The target was a putative thioredoxin from Desulfovibrionaceae.

Target sequence: MSAIRDITTEAGMAHFEGLSDAIVFFHKNLCPHCKNMEKVLDKFGARAPQVAISSVDSEARPELMKELGFERVPTLVFIRDGKVAKVFSGIMNPRELQALYASI

Starting nanobody, numbered sequentially: EVKLVESGGGLVQPGGSLRLSCAASGFTFSSAAMGWYRQTPGKQRDLVADIFRSGSTIYGDSVKGRFTISRDNTKNTVYLQMNSLKPEDTAVYYCAALDTSPEITLYWGQGTQVTVSS

Predicted complex (target, then binder):
Amino acid sequence: MSAIRDITTEAGMAHFEGLSDAIVFFHKNLCPHCKNMEKVLDKFGARAPQVAISSVDSEARPELMKELGFERVPTLVFIRDGKVAKVFSGIMNPRELQALYASI
Amino acid sequence: EVKLVESGGGLVQPGGSLRLSCAASGFTFSSAAMGWYRQTPGKQRDLVADIFRSGSTIYGDSVKGRFTISRDNTKNTVYLQMNSLKPEDTAVYYCAALDTSPEITLYWGQGTQVTVSS
Repeated sequence: MSAIRDITTEAGMAHFEGLSDAIVFFHKNLCPHCKNMEKVLDKFGARAPQVAISSVDSEARPELMKELGFERVPTLVFIRDGKVAKVFSGIMNPRELQALYASI
Repeated sequence: EVKLVESGGGLVQPGGSLRLSCAASGFTFSSAAMGWYRQTPGKQRDLVADIFRSGSTIYGDSVKGRFTISRDNTKNTVYLQMNSLKPEDTAVYYCAALDTSPEITLYWGQGTQVTVSS
């Protein structure tokens, strides 16, 4: 079961500062790489239940992507201590995701 | 130094209207995204509305059609027109500014109380 919560209607420019340890996944319809990353995030989340994982429909929030400095999906926005710690665009496997998360 | 000063809050009856203002200084206002967020005790801040440099806006679902965000770059001020107010709109309303150069920096005002009660 996916633990990824859709927060498209909640996500504004300030939403990320209110999160503690989290990953926000930007995606769109008809996006095979996004489907790939969703599966990776499901596996990561099963092993790190303390990390809140949520999703934002990039087509509903295009200006938010622009303000955060990326234009492609899939993109992961990593939140640590209530701040954006990293923005990663592209795909990775679950092991790479775990390593990236631990390094930030 | 960045300052955001909200005004216009108060007590209003259900169905009433209020207009909030946020006077901004200490940054290039026309280059920033501005927004309004609200918070009730024990909950995180919720999106009310953002207005971006382009003039594009987004709204929280519970306020669409009732609230309007606008900005006046000549006065360095962002506004929130709140119509058809409901008791559920009762909260502290915060002005927010997002400066993205060189790092993403989010600034907050101190908040203004809006209370909707008969």

All structures and binding changes described here were predicted by computation, and none was measured.

## Step 1: Ile58Trp

Ile58, in the binder's CDR2, lay against target Arg61. Once Ile58Trp was in the sequence, predicted affinity was higher, and this variant became the template for further mutations.

The tryptophan kept the Arg61 contact and added a hydrogen bond to the backbone of target Thr9. Nearby, binder Phe52 reached target Leu64, and binder Arg53 engaged target Glu67 more closely. The broad indole ring, which carries a hydrogen-bond donor, probably helped seat the whole loop.

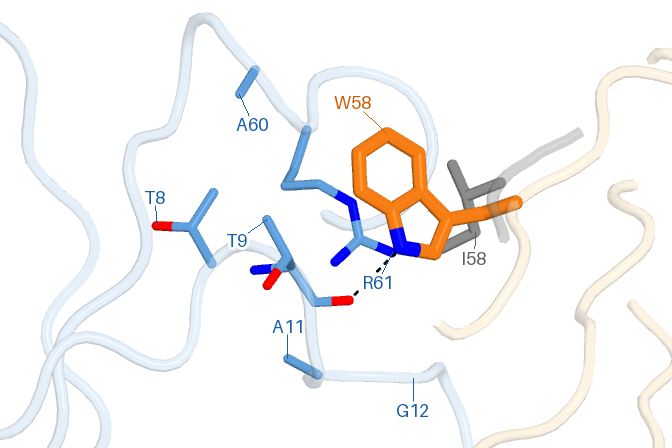
Ile58Trp near target Thr9 and Arg61, with the old side chain gray, the new one orange and target residues blue. In every panel, a dashed line is a polar contact in that particular model; the description keeps to bonds found in a majority of the models.

## Step 2: Phe52Arg

Phe52 in CDR2 rested on the target helix bearing Glu63, Leu64 and Glu67. The predicted effect of Phe52Arg was much weaker binding, and no reliable complex emerged. Although arginine complements the glutamates in charge, the site apparently needed the flat, nonpolar ring more.

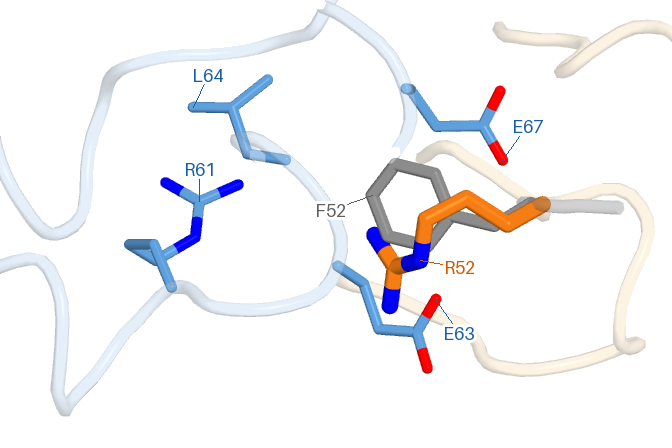
Phe52Arg overlaid on the template's pose, beside target Glu63, Leu64 and Glu67.

## Step 3: Asp50Lys+Phe52His

In CDR2, Asp50 touched target Met13 and hydrogen-bonded to its backbone, while Phe52 covered the target helix. Asp50Lys+Phe52His greatly weakened modelled binding and left the binder's placement uncertain. Either the charge reversal or the smaller, more polar ring could have been responsible.

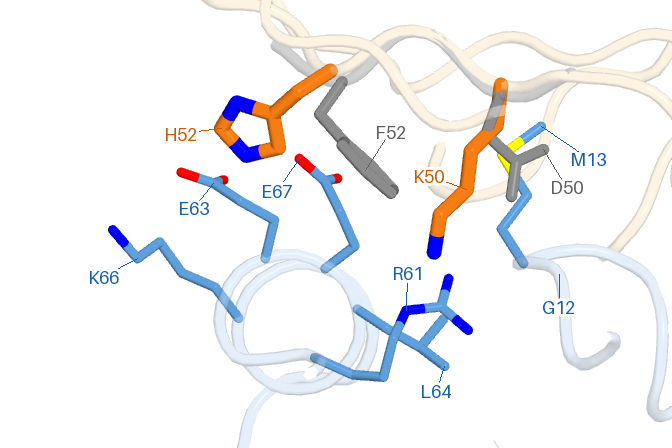
Asp50Lys+Phe52His on the template's pose, near target Met13, Glu63 and Glu67.

## Step 4: Arg53Glu

Arg53 in CDR2 held target Glu67 through a salt bridge, a backbone hydrogen bond and packing. Our model estimated that Arg53Glu sharply diminished binding. No dependable structure resulted, but exchanging an ion pair for two neighboring negative charges would be expected to cause repulsion.

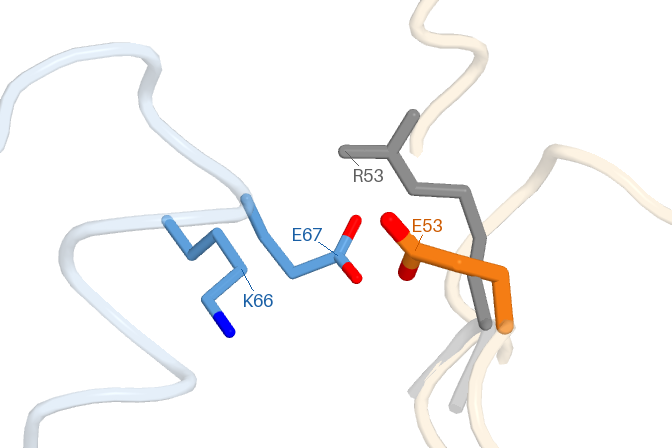
Arg53Glu on the template's pose, facing target Lys66 and Glu67.

## Step 5: Asp50Ile

This mutation put a branched hydrocarbon where binder Asp50 met the backbone of target Met13. With Asp50Ile in place, the binder was predicted to fall far short of the template and could not be positioned with confidence. An isoleucine side chain cannot hydrogen-bond, so it may have left a target backbone group without a partner.

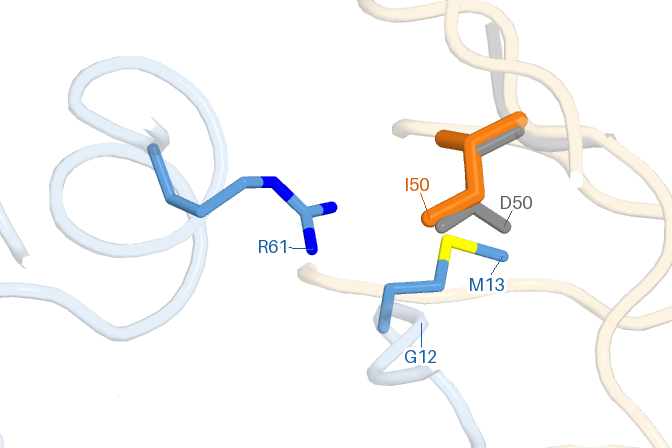
Asp50Ile on the template's pose, near target Gly12, Met13 and Arg61.

## Step 6: Ser54Phe+Ile104Met

Ser54 in CDR2 hydrogen-bonded to target Glu63, and Ile104 in CDR3 touched target Leu68 and Val84. Once Ser54Phe+Ile104Met was introduced, computed affinity was far lower, with no well-defined complex. The loss might have come from trading a small hydroxyl side chain for a bulky ring, or from methionine's greater flexibility.

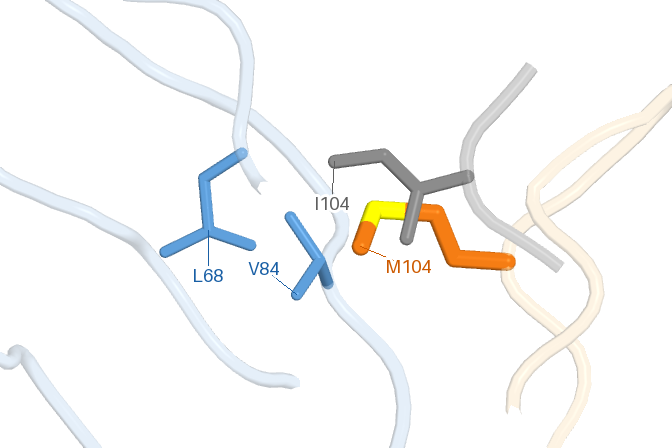
Ile104Met beside target Leu68 and Val84.

## Step 7: Leu98Asp+Leu106His

In CDR3, Leu98 contacted target Met13 and Glu67, and Leu106 lay over target Ala14 and Glu17. The expected effect of Leu98Asp+Leu106His was a severe loss of binding, and the new contacts were unresolved. Both mutations made nonpolar contact residues polar, and the aspartate may also have repelled Glu67.

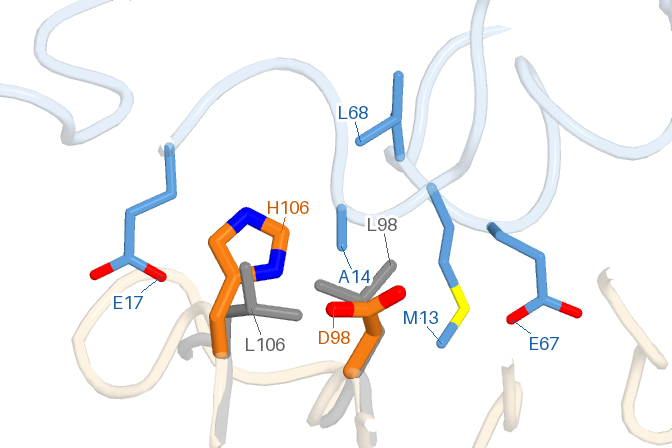
Leu98Asp+Leu106His on the template's pose, near target Met13, Ala14, Glu17 and Glu67.

## Step 8: Ala33Leu+Arg53Glu

Ala33 in CDR1 and Arg53 in CDR2 both touched target Glu67. Ala33Leu+Arg53Glu markedly weakened predicted binding, leaving no trustworthy arrangement of the two proteins. Arg53Glu had done the same alone, so the pair revealed little about the leucine.

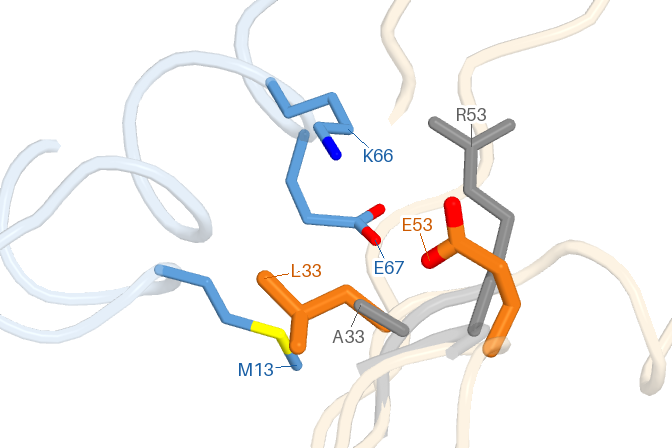
Ala33Leu+Arg53Glu on the template's pose, with target Met13, Lys66 and Glu67.

## Step 9: Trp58His

Binder Trp58 spanned target Arg61 and the backbone of target Thr9. Our model estimated that Trp58His diminished binding.

Histidine preserved the Thr9 hydrogen bond and even added one to Arg61, but binder Arg53 lost its packing and backbone hydrogen bond with target Glu67. Hydrogen bonding at position 58 therefore seemed insufficient, and the size of the ring probably mattered too.

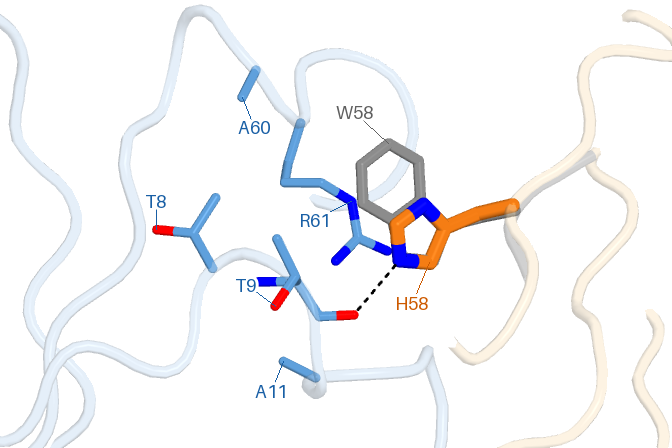
Trp58His beside target Thr9 and Arg61.

## Step 10: Asp50Leu+Tyr59Met

Binder Asp50 bonded to the backbone of target Met13, whereas Tyr59, also in CDR2, had no lasting contact with the target. With Asp50Leu+Tyr59Met in place, the binder greatly underperformed the template in the predictions and found no clear orientation. The resemblance to Asp50Ile pointed to the missing carboxylate, although the methionine could have contributed.

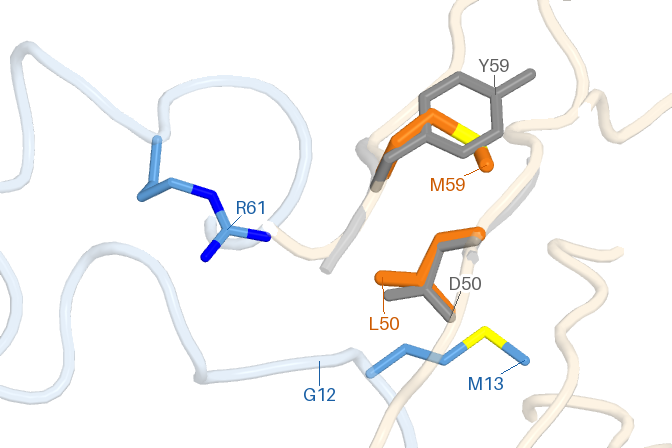
Asp50Leu+Tyr59Met on the template's pose, near target Gly12, Met13 and Arg61.

## Step 11: Arg53Tyr+Leu106Lys

Binder Arg53 paired with target Glu67, and binder Leu106 covered target Ala14 and Glu17. Once Arg53Tyr+Leu106Lys was in the sequence, modelled affinity was much lower and the interface was poorly defined. Tyrosine could not maintain the salt bridge, and any attraction between lysine and Glu17 apparently failed to compensate.

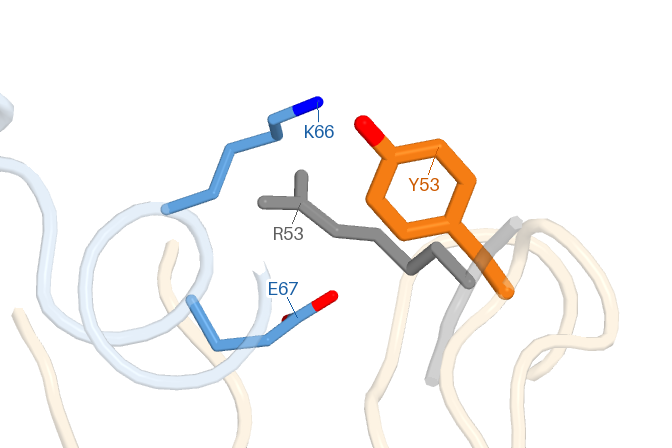
Arg53Tyr on the template's pose, beside target Lys66 and Glu67.

## Step 12: Glu103Pro+Ile104Phe

In CDR3, Glu103 made no persistent target contact, while Ile104 sat against target Leu68 and Val84. The predicted effect of Glu103Pro+Ile104Phe was stronger binding, and both mutations joined Trp58 in the template.

Phe104 kept those contacts and reached target Phe70, while Pro103 made no regular contact. The ring may have filled the hydrophobic patch more fully, and proline may have stiffened the loop, but neither mutation was tested alone.

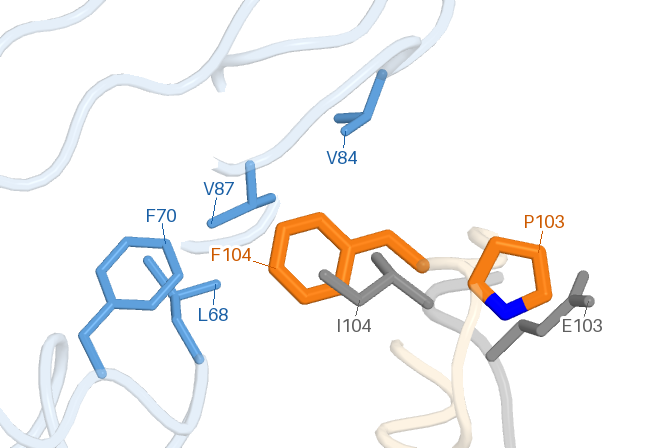
Glu103Pro+Ile104Phe near target Leu68, Phe70 and Val84.

## Step 13: Ser56Lys

Ser56 in CDR2 leaned on target Glu63. Ser56Lys left computed binding about unchanged, so the template was kept. The lysine did form a salt bridge with Glu63, but the cost of shedding water and ordering a long side chain may have offset the attraction.

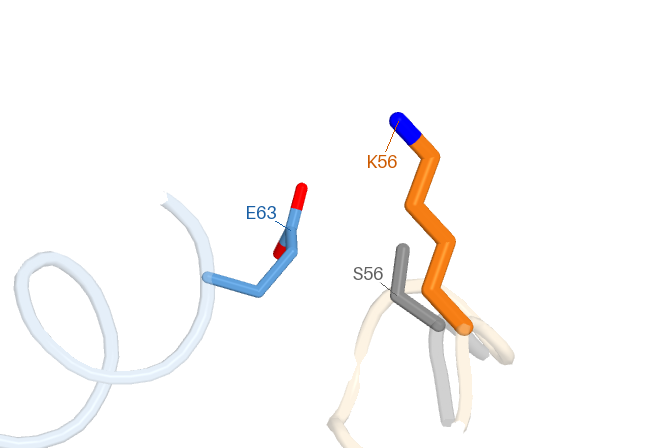
Ser56Lys next to target Glu63.

## Step 14: Trp58Ile

This mutation restored the starting residue in place of binder Trp58, which touched target Thr9 and Arg61. Our model estimated that Trp58Ile greatly diminished binding.

Isoleucine retained only the Arg61 contact. Elsewhere, binder Phe104 lost target Phe70, while binder Thr100 met target Glu67. These shifts suggested that the tryptophan influenced how the entire binder sat.

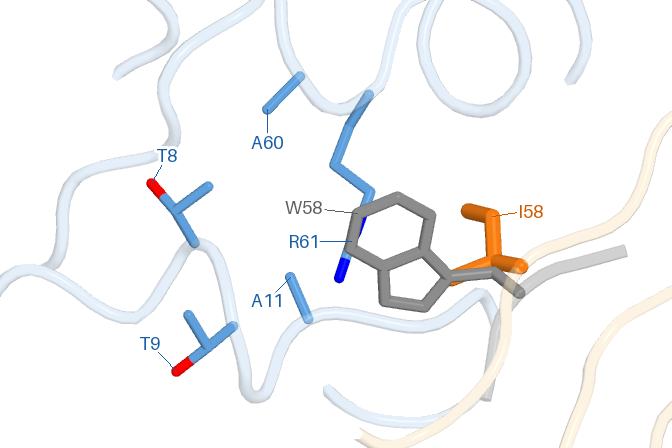
Trp58Ile near target Thr9 and Arg61.

## Step 15: Trp58Leu+Ala97Met

Binder Trp58 engaged target Thr9 and Arg61, and Ala97 in CDR3 only grazed target Met13. With Trp58Leu+Ala97Met in place, the binder was predicted to trail the template by a wide margin, without a credible binding geometry. Leucine lacked the indole's breadth and hydrogen-bond donor, a plausible cause, and the enlarged residue 97 might also have crowded the interface.

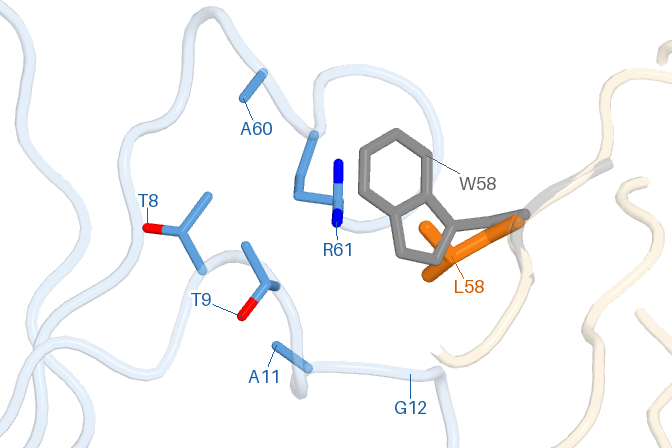
Trp58Leu beside target Thr9, Gly12 and Arg61.

## Step 16: Ser56Lys+Leu106Phe

Binder Ser56 contacted target Glu63, and binder Leu106 rested on target Ala14 and Glu17. Once Ser56Lys+Leu106Phe was in the sequence, predicted affinity was higher, and both mutations entered the template.

Lys56 formed its salt bridge with Glu63, and Phe106 added target Phe16 to the leucine's contacts. Binder Ala33 and Trp108 also gained packing against target Met13 and Glu17, respectively. Because Ser56Lys alone had been neutral, the larger nonpolar surface of Phe106 probably supplied the gain, though the two may have cooperated.

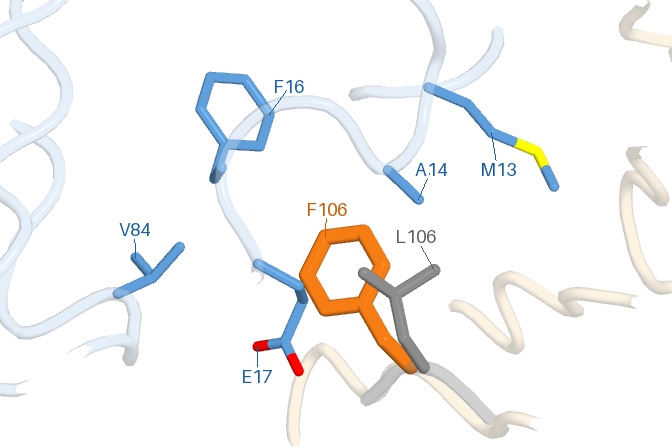
Leu106Phe near target Ala14, Phe16 and Glu17.

## Step 17: Ala33His+Phe106Asn

Binder Ala33 touched target Met13 and Glu67, while binder Phe106 covered target Ala14, Phe16 and Glu17. The expected effect of Ala33His+Phe106Asn was far weaker binding, and the complex could not be modelled reliably. Histidine may have been too large for the alanine's space, and asparagine too small and polar to replace the ring.

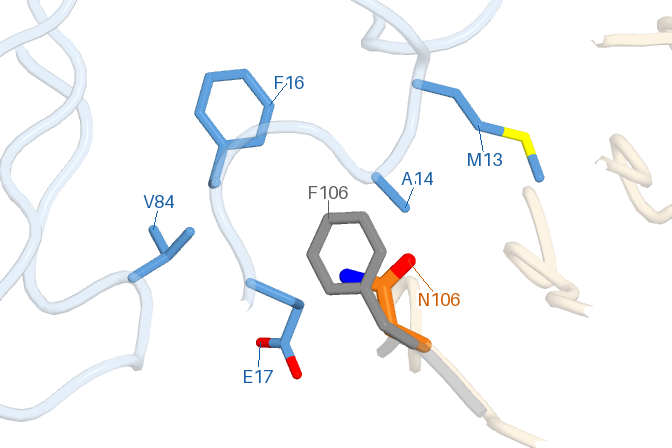
Phe106Asn on the template's pose, with target Ala14, Phe16 and Glu17.

## Step 18: Arg53Tyr+Leu98Asp

Binder Arg53 formed the salt bridge to target Glu67, and binder Leu98 lay against target Met13. Arg53Tyr+Leu98Asp severely weakened predicted binding and gave no convincing placement. Removing a positive charge and adding a negative one probably suited this acidic region poorly, but the two effects could not be separated.

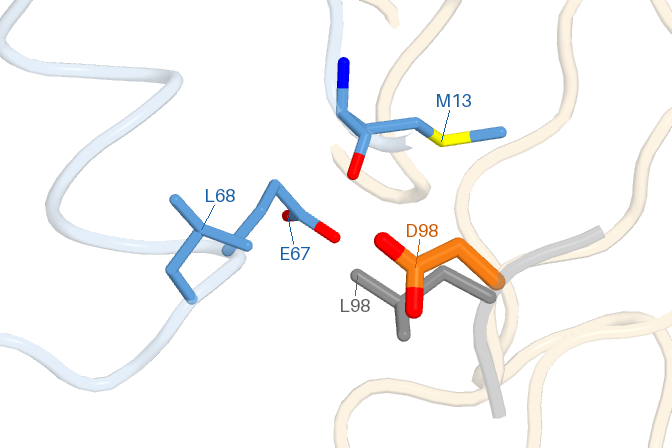
Leu98Asp on the template's pose, near target Met13, Glu67 and Leu68.

## The resulting design

The best design was the template from step 16, carrying Ser56Lys+Ile58Trp+Glu103Pro+Ile104Phe+Leu106Phe. It was predicted to bind far better than the starting nanobody, through a confidently modelled interface.

Final sequence: EVKLVESGGGLVQPGGSLRLSCAASGFTFSSAAMGWYRQTPGKQRDLVADIFRSGKTWYGDSVKGRFTISRDNTKNTVYLQMNSLKPEDTAVYYCAALDTSPPFTFYWGQGTQVTVSS

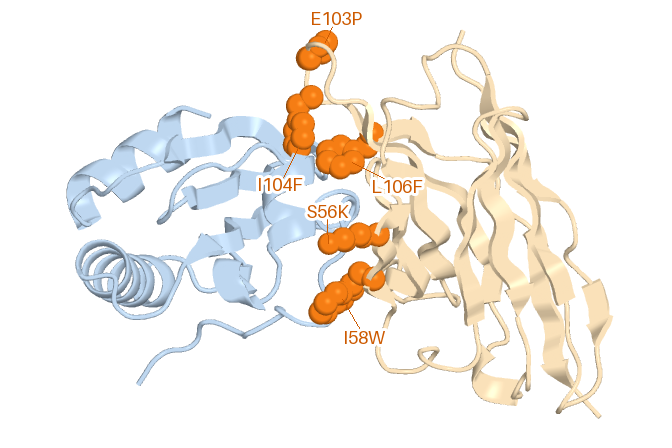
The final complex, with the target pale blue, the binder pale orange and the mutated side chains as orange spheres.

The predictions favored aromatic side chains at several binder positions. The clearest case was Trp58, against target Thr9 and Arg61, where histidine and isoleucine both fared worse. Phe52 suited the target helix at Glu63, Leu64 and Glu67, and Phe106 suited the target loop at Ala14, Phe16 and Glu17. Phe104 was favored together with Pro103, although only its contact with target Leu68 persisted in the final model.

The predictions also favored two polar anchors: binder Asp50 for the backbone of target Met13, and binder Arg53 for target Glu67. Binder position 56 accepted either serine or lysine. A small Ala33 and a nonpolar Leu98 seemed worth keeping, though they were changed only in pairs. The binder's framework residues Tyr37, Leu47, Asp61 and Trp108 lined the target loop from Thr9 to Glu17 but were never varied.

The changes to avoid, by these predictions, were a smaller residue at binder position 58, a hydrocarbon in place of Asp50, an acid facing target Glu67, and polar or charged replacements at binder position 52 and probably at 98 and 106.